The target is the copper chaperone PCu(A)C from Oceanospirillaceae, a member of a family that helps deliver copper to respiratory oxidases. Its sequence is MKKLLIACSLFTSASLFACEDLHIVDPYARAMPPGQPNSAAFMTLSNHGKTDVAIVSAQSSVSEVTELHTHTEVDGVMQMRQIAQIDIPAETDVHLEPGGLHVMLIGLKTTLTEGEEIDLTLNLSDGTEKQLSIPVRQVMPMRSAEHGHGHSHSHKHSH

The site is a face of beta strands and neighbouring loops, rich in methionine and histidine and bordered by charged residues. The binder is a 65-residue miniprotein that starts as PESLAERYRRLYRHFEDTLRDFLRRNGIDERFEFERPEEPDERAIRRLAAEFNMFLDYYRRRLRR

Predicted complex (target, then binder):
Amino acid sequence: MKKLLIACSLFTSASLFACEDLHIVDPYARAMPPGQPNSAAFMTLSNHGKTDVAIVSAQSSVSEVTELHTHTEVDGVMQMRQIAQIDIPAETDVHLEPGGLHVMLIGLKTTLTEGEEIDLTLNLSDGTEKQLSIPVRQVMPMRSAEHGHGHSHSHKHSH
Amino acid sequence: PESLAERYRRLYRHFEDTLRDFLRRNGIDERFEFERPEEPDERAIRRLAAEFNMFLDYYRRRLRR
Repeated sequence: MKKLLIACSLFTSASLFACEDLHIVDPYARAMPPGQPNSAAFMTLSNHGKTDVAIVSAQSSVSEVTELHTHTEVDGVMQMRQIAQIDIPAETDVHLEPGGLHVMLIGLKTTLTEGEEIDLTLNLSDGTEKQLSIPVRQVMPMRSAEHGHGHSHSHKHSH
Repeated sequence: PESLAERYRRLYRHFEDTLRDFLRRNGIDERFEFERPEEPDERAIRRLAAEFNMFLDYYRRRLRR
């Protein structure tokens, strides 16, 4: 008869987040009146890792199609375009916000009512995914510091 | 009956005129452009409406501060 080989695991489990260097901060979907066919989702993507990552696609059960879009100025012209991916370089934050990069929800199957939550899945370039439950809320007013350029010197023709 | 291309052009013009009038009334002197696909489908029509709403929301936020 031999001794008991009861190995007591003394390790408090560490919840190891392999590939958890990308953090999703303040995600939300824009609230929409009933009957509106489309909306968008916004967030801050914070890459704390040393490797570039990208969102290569997204899905939500509330839309028929989900696309990645940018809102940009080309030769002095504001444009909105579908893009293949949203790049998040190592050690940077990328903001998805009205008037910039965003996730477009096309063909809404339900009304996005403020105070509710919806699902959003982001598929990443490393083959992983982020499954989110995000609140629906009204889009916040822009902060002047981030876009505070033209309105301070807008001398329009006074009426 | 109206083809998808004809519908797209009609909606494009309508949204363009509407947004341009909004910008002019509010003193915003900026140019914009919606997508112009070669062969628009029904998804493109929905996307055009989404583009219009996103532009309108962007400019409204700039005005409200």

Binder R31 and E33 lie in a short strand that pairs with the backbone of target M78. The binder's second helix crosses the face, with A50, M54, F55 and Y58 forming a hydrophobic patch and R46, R47 and D57 making salt bridges to target E64, E67 and R30. All structures and binding effects described here come from computation, and none has been measured in the laboratory.

The first variant makes the swap N53E in the second helix, and predicted affinity rises. The asparagine only grazes target Q36, whereas the glutamate rests against P37 and hydrogen bonds to N38. Its extra methylene probably supplies the reach to this polar edge. E53 is carried into the running best.

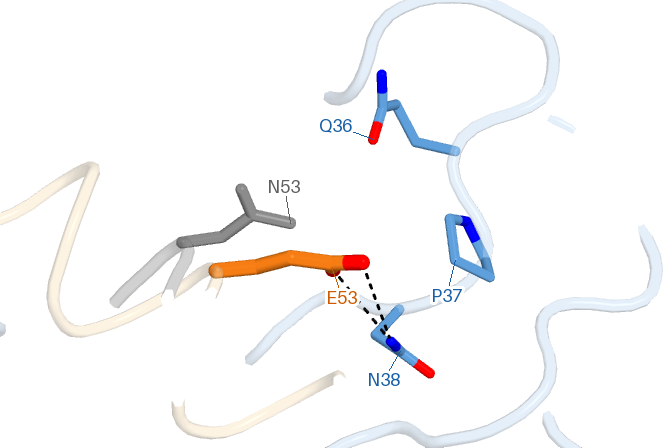
N53E beside target Q36, P37 and N38, with the old side chain gray, the new one orange and the target's residues blue. Here and below, any dashes link polar atoms that lie close in one sampled model; the text counts only contacts that most of the models share.

Next come A50L and E51Q together, and predicted affinity falls sharply. Binder A50 sits against target N38, M104 and I106, and E51 against M80, but the variant has no reliable docked structure to compare. Leucine may be too big for the alanine's space, though this pair alone cannot tell us which swap is responsible. Neither is kept.

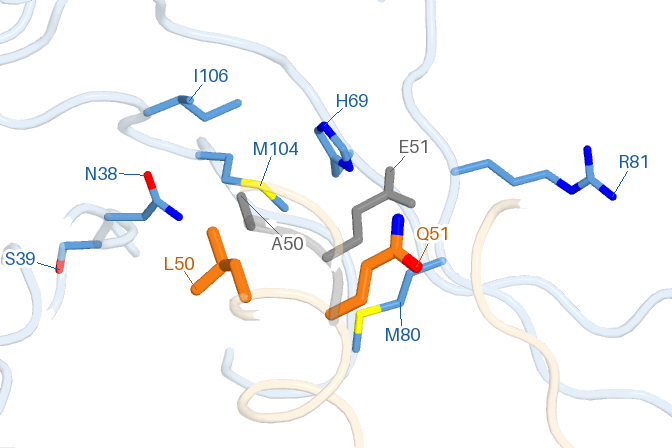
A50L and E51Q among target N38, H69, M80, M104 and I106.

With E51K, the predicted effect is strongly negative. The glutamate lies against target M80, while the lysine variant cannot be placed with confidence. One possible reason is that it puts a positive charge a helical turn from binder R47 and close to target R81. The swap is dropped.

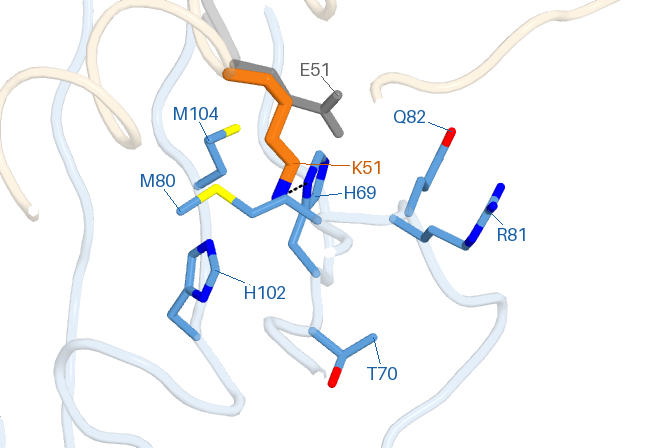
E51K near target H69, M80, R81 and Q82.

E51Q on its own is predicted to bind more tightly. Glutamine keeps the contact with target M80, settles against H69, and hydrogen bonds to both H69 and the M80 backbone, although binder R46 slips away from target I106. An amide is about the size of the acid but can donate hydrogen bonds as well as accept them, which seems to suit this spot. Q51 joins the running best, and suspicion for the earlier pair shifts to L50.

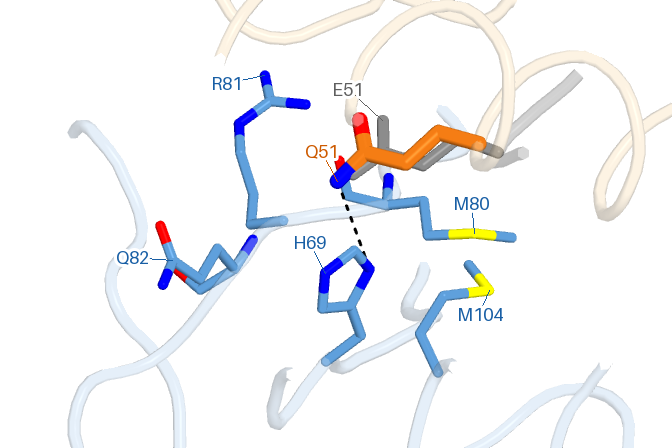
E51Q with target H69, M80, R81, Q82 and M104.

When R46V is combined with R61K, predicted affinity decreases steeply. In the running best, binder R46 forms a salt bridge with target E64, and R61 leans on V139 at the far end of the site. Valine cannot make that bridge and is a poorer helix former, while lysine keeps the charge but lacks the flat guanidinium group. No dependable complex emerges, so the blame cannot be divided, and both arginines stay.

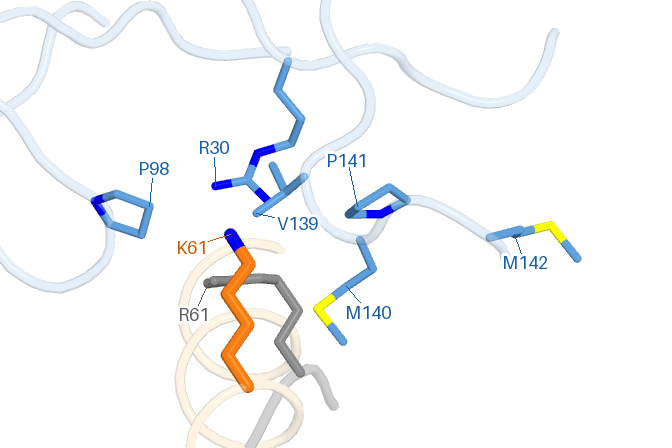
R61K near target P98, V139, M140 and M142.

E35D, in the loop after the binder's strand, leaves predicted affinity about the same. The shorter acid still touches target R81 but gives up the hydrogen bond to the Q82 backbone, and binder E33 loses its contact with Q79. Those contacts appear dispensable here, and the running best keeps E35.

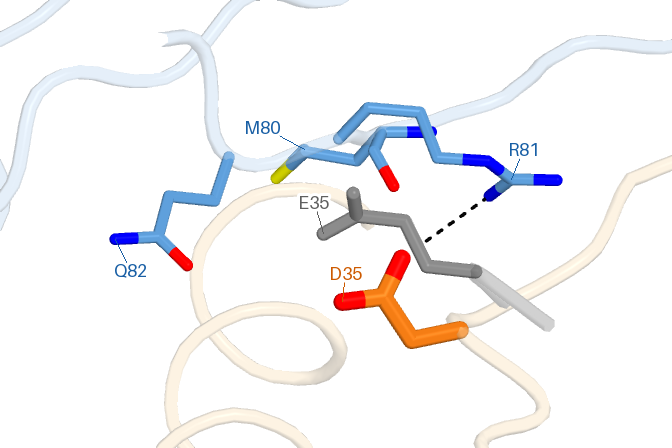
E35D beside target M80, R81 and Q82.

For A49G, in the second helix, the predicted effect is neutral. The alanine has no lasting contact with the target, and the glycine merely brushes target N38. This methyl group seems to contribute little to the interface, and the swap is not adopted.

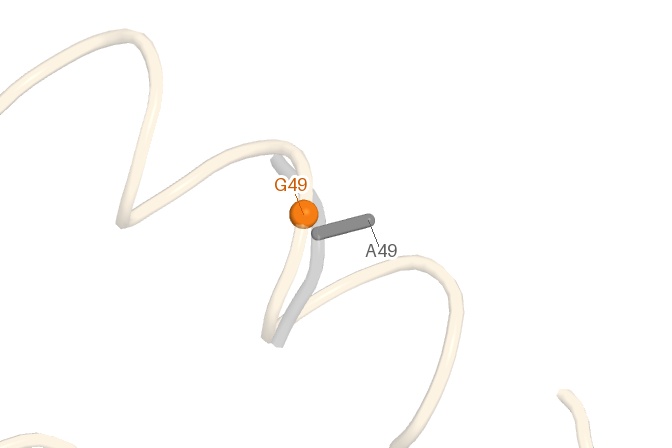
A49G, with no target residue close enough to be drawn.

The E35V variant is predicted to bind far more weakly. Where glutamate meets target R81 and the Q82 backbone, valine yields no trustworthy binding arrangement. Since aspartate manages without the Q82 hydrogen bond, the likelier cause is the loss of an acid near R81, or a beta-branched residue disturbing the loop. E35 remains.

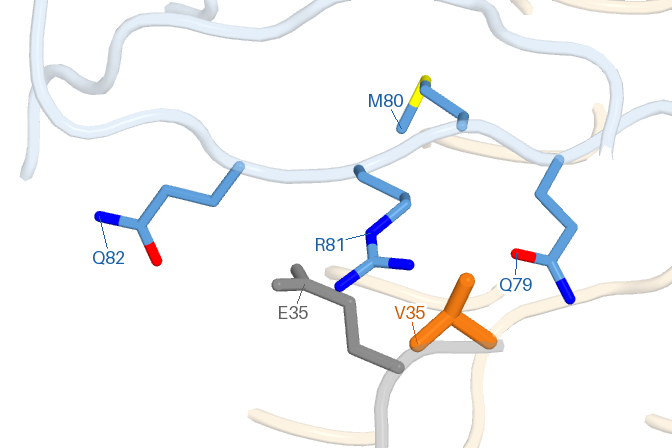
E35V near target Q79, M80, R81 and Q82.

Predicted affinity falls with M54I, in the middle of the helix's binding face. Methionine reaches target R30, A40, M80, H102 and M104, but isoleucine retains only M80 and M104. Both are hydrophobic, so shape is the probable difference: a long, flexible chain can thread between target residues that a short, branched one cannot reach. The methionine is retained.

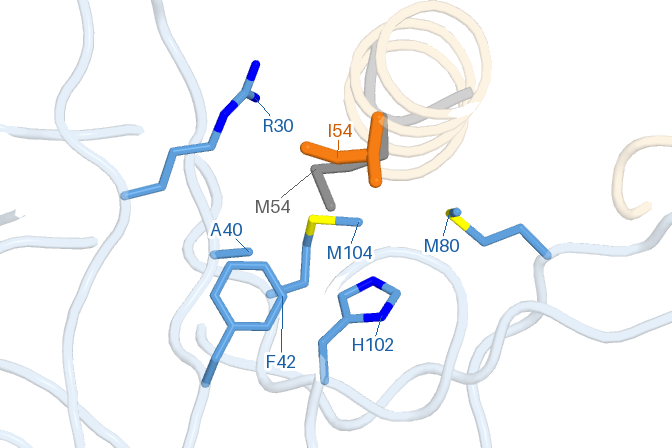
M54I among target R30, A40, F42, M80, H102 and M104.

A50D has a large negative predicted effect. The alanine's methyl nestles against target N38, M104 and I106, and with aspartate there the model finds no convincing pose. Burying a carboxylate against methionine and isoleucine would be costly. Taken with the leucine pair, this suggests a tight, largely nonpolar recess, and A50 stays.

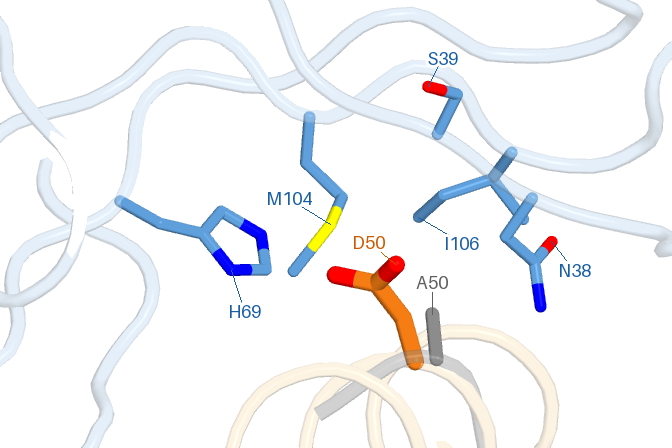
A50D laid onto the earlier design's pose, near target N38, M104 and I106.

With F55M, also on the helix's binding face, predicted affinity increases. Phenylalanine touches target H71, M78, Q79 and M80. Methionine keeps all but M80 in this model, and binder Y58 loses contact with target M142. The contacts therefore do not explain the gain, though a flexible chain may fit this surface with less strain than a rigid ring. M55 enters the running best.

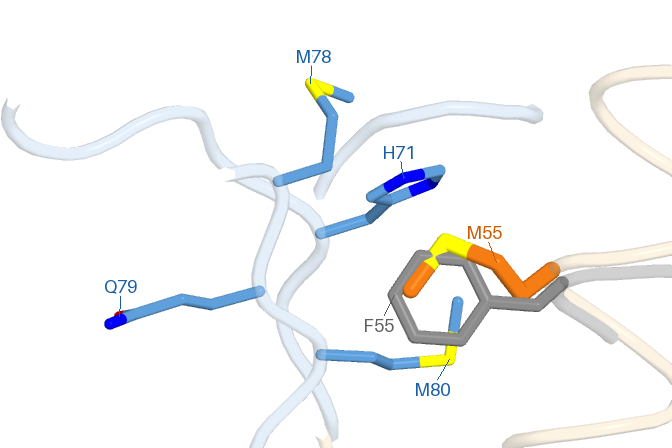
F55M against target H71, M78, Q79 and M80.

Swapping in Q51W makes predicted affinity fall a long way. Tryptophan preserves the hydrogen bond to target H69 and the contacts with H69 and M80, and even adds R81, but binder A50 loses touch with target I106. That hardly accounts for so large a drop. Perhaps the bulky ring props the helix away from its best seating. Q51 is kept.

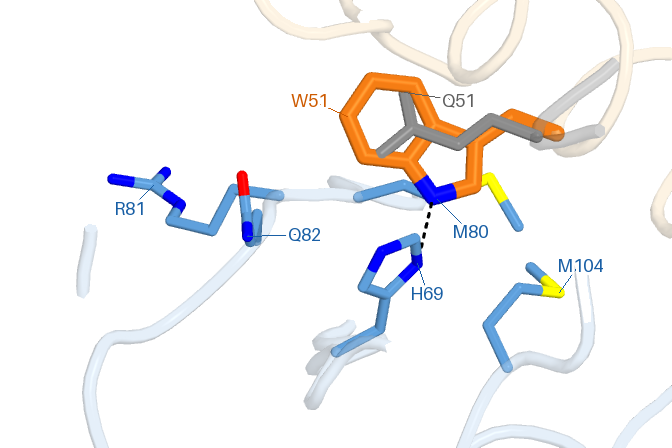
Q51W with target H69, M80, R81, Q82 and M104.

The predicted effect of R46W is negative. The arginine's salt bridge to target E64 disappears, and the tryptophan lies against I106 and G107 instead. The new packing apparently does not repay the lost charge pair, a reading that also fits the earlier variant containing R46V. The running best keeps its arginine.

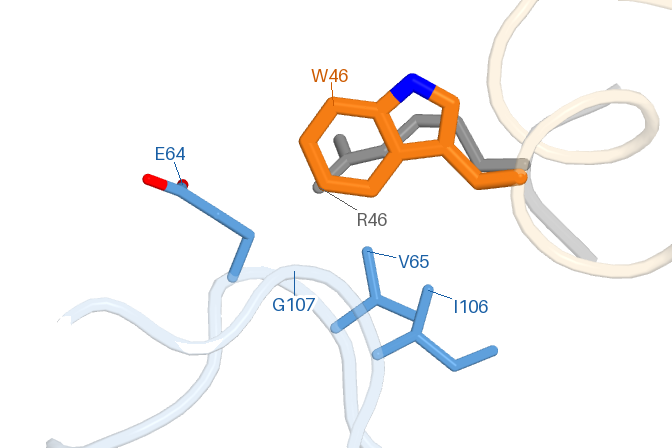
R46W near target E64, V65, I106 and G107.

A variant carrying P1G at the N terminus and L19I in the first helix is predicted to bind more tightly. Neither position makes a persistent contact with the target before or after, so the interface offers no explanation. The effect may act through the binder's own fold, and neither swap can be credited alone. Both are carried forward.

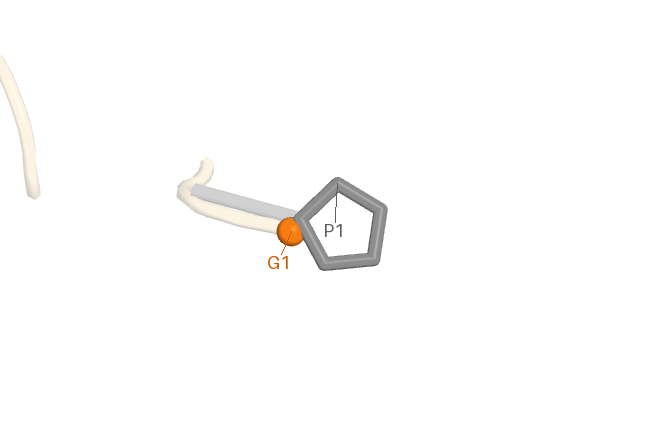
P1G, with the old binder laid onto the new pose and no target residue close enough to be drawn.

R65Q, at the C terminus, leaves predicted affinity essentially unchanged. Arginine and glutamine both rest against target M142, which suggests that this contact does not need a positive charge. R65 stays in place.

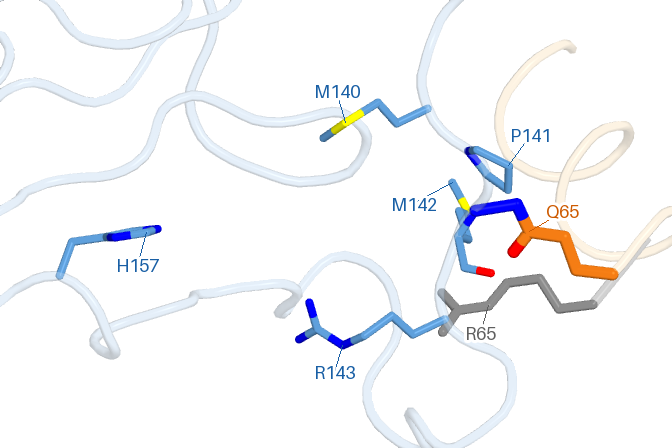
R65Q near target M140, P141, M142 and R143.

With E53Y, predicted affinity decreases. Tyrosine trades the hydrogen bond to target N38 for a contact with M32, and binder Q51 loses its hydrogen bond to target H69. The ring seems a poor substitute for a polar group that reaches N38, and it may shift the helix as well. The swap is not kept.

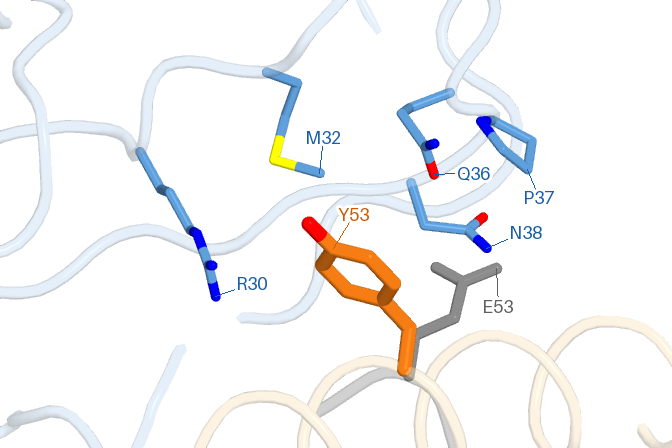
E53Y among target R30, M32, Q36, P37 and N38.

The overall best carries P1G, L19I, E51Q, N53E and F55M. It is predicted to bind far more tightly than the starting design, with a confidently modelled interface. Its sequence is GESLAERYRRLYRHFEDTIRDFLRRNGIDERFEFERPEEPDERAIRRLAAQFEMMLDYYRRRLRR

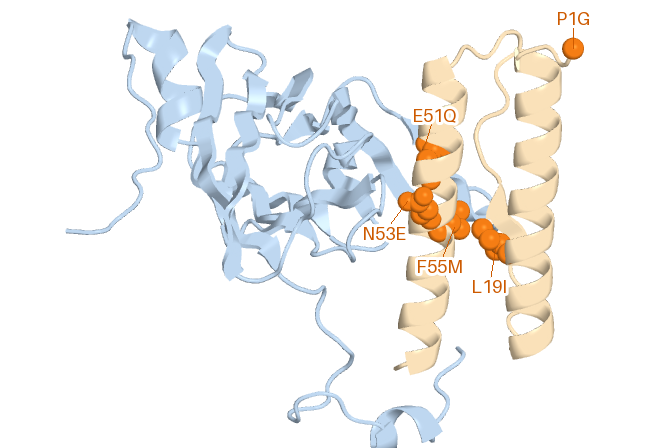
The whole final complex, with the target pale blue, the binder pale orange and the side chains that differ from the start as orange spheres.

For this target, the predictions favor a helix with a close-fitting hydrophobic centre. That means a small alanine at binder position 50 against target M104 and I106, and flexible methionines at 54, reaching toward A40 and H102, and at 55, over H71 and M78. Beside them, they favor polar side chains of the right reach: a neutral glutamine at 51 for target H69 and a glutamate at 53 for N38.

Around the rim, they favor an arginine at binder position 46 opposite target E64 and an acid of either length at 35 near R81. The strand pairing with target M78, the salt bridges from binder R47 and D57, and the contacts of Y58 and R61 persist in the final model, but no variant tests them in isolation. Positions 49 and 65 tolerate the swaps tried. The changes to avoid, going by these predictions, are charge and probably bulk at 50, lysine at 51, beta-branched residues at 35 and 54, and large aromatics at 46, 51 and 53, even when they add new contacts.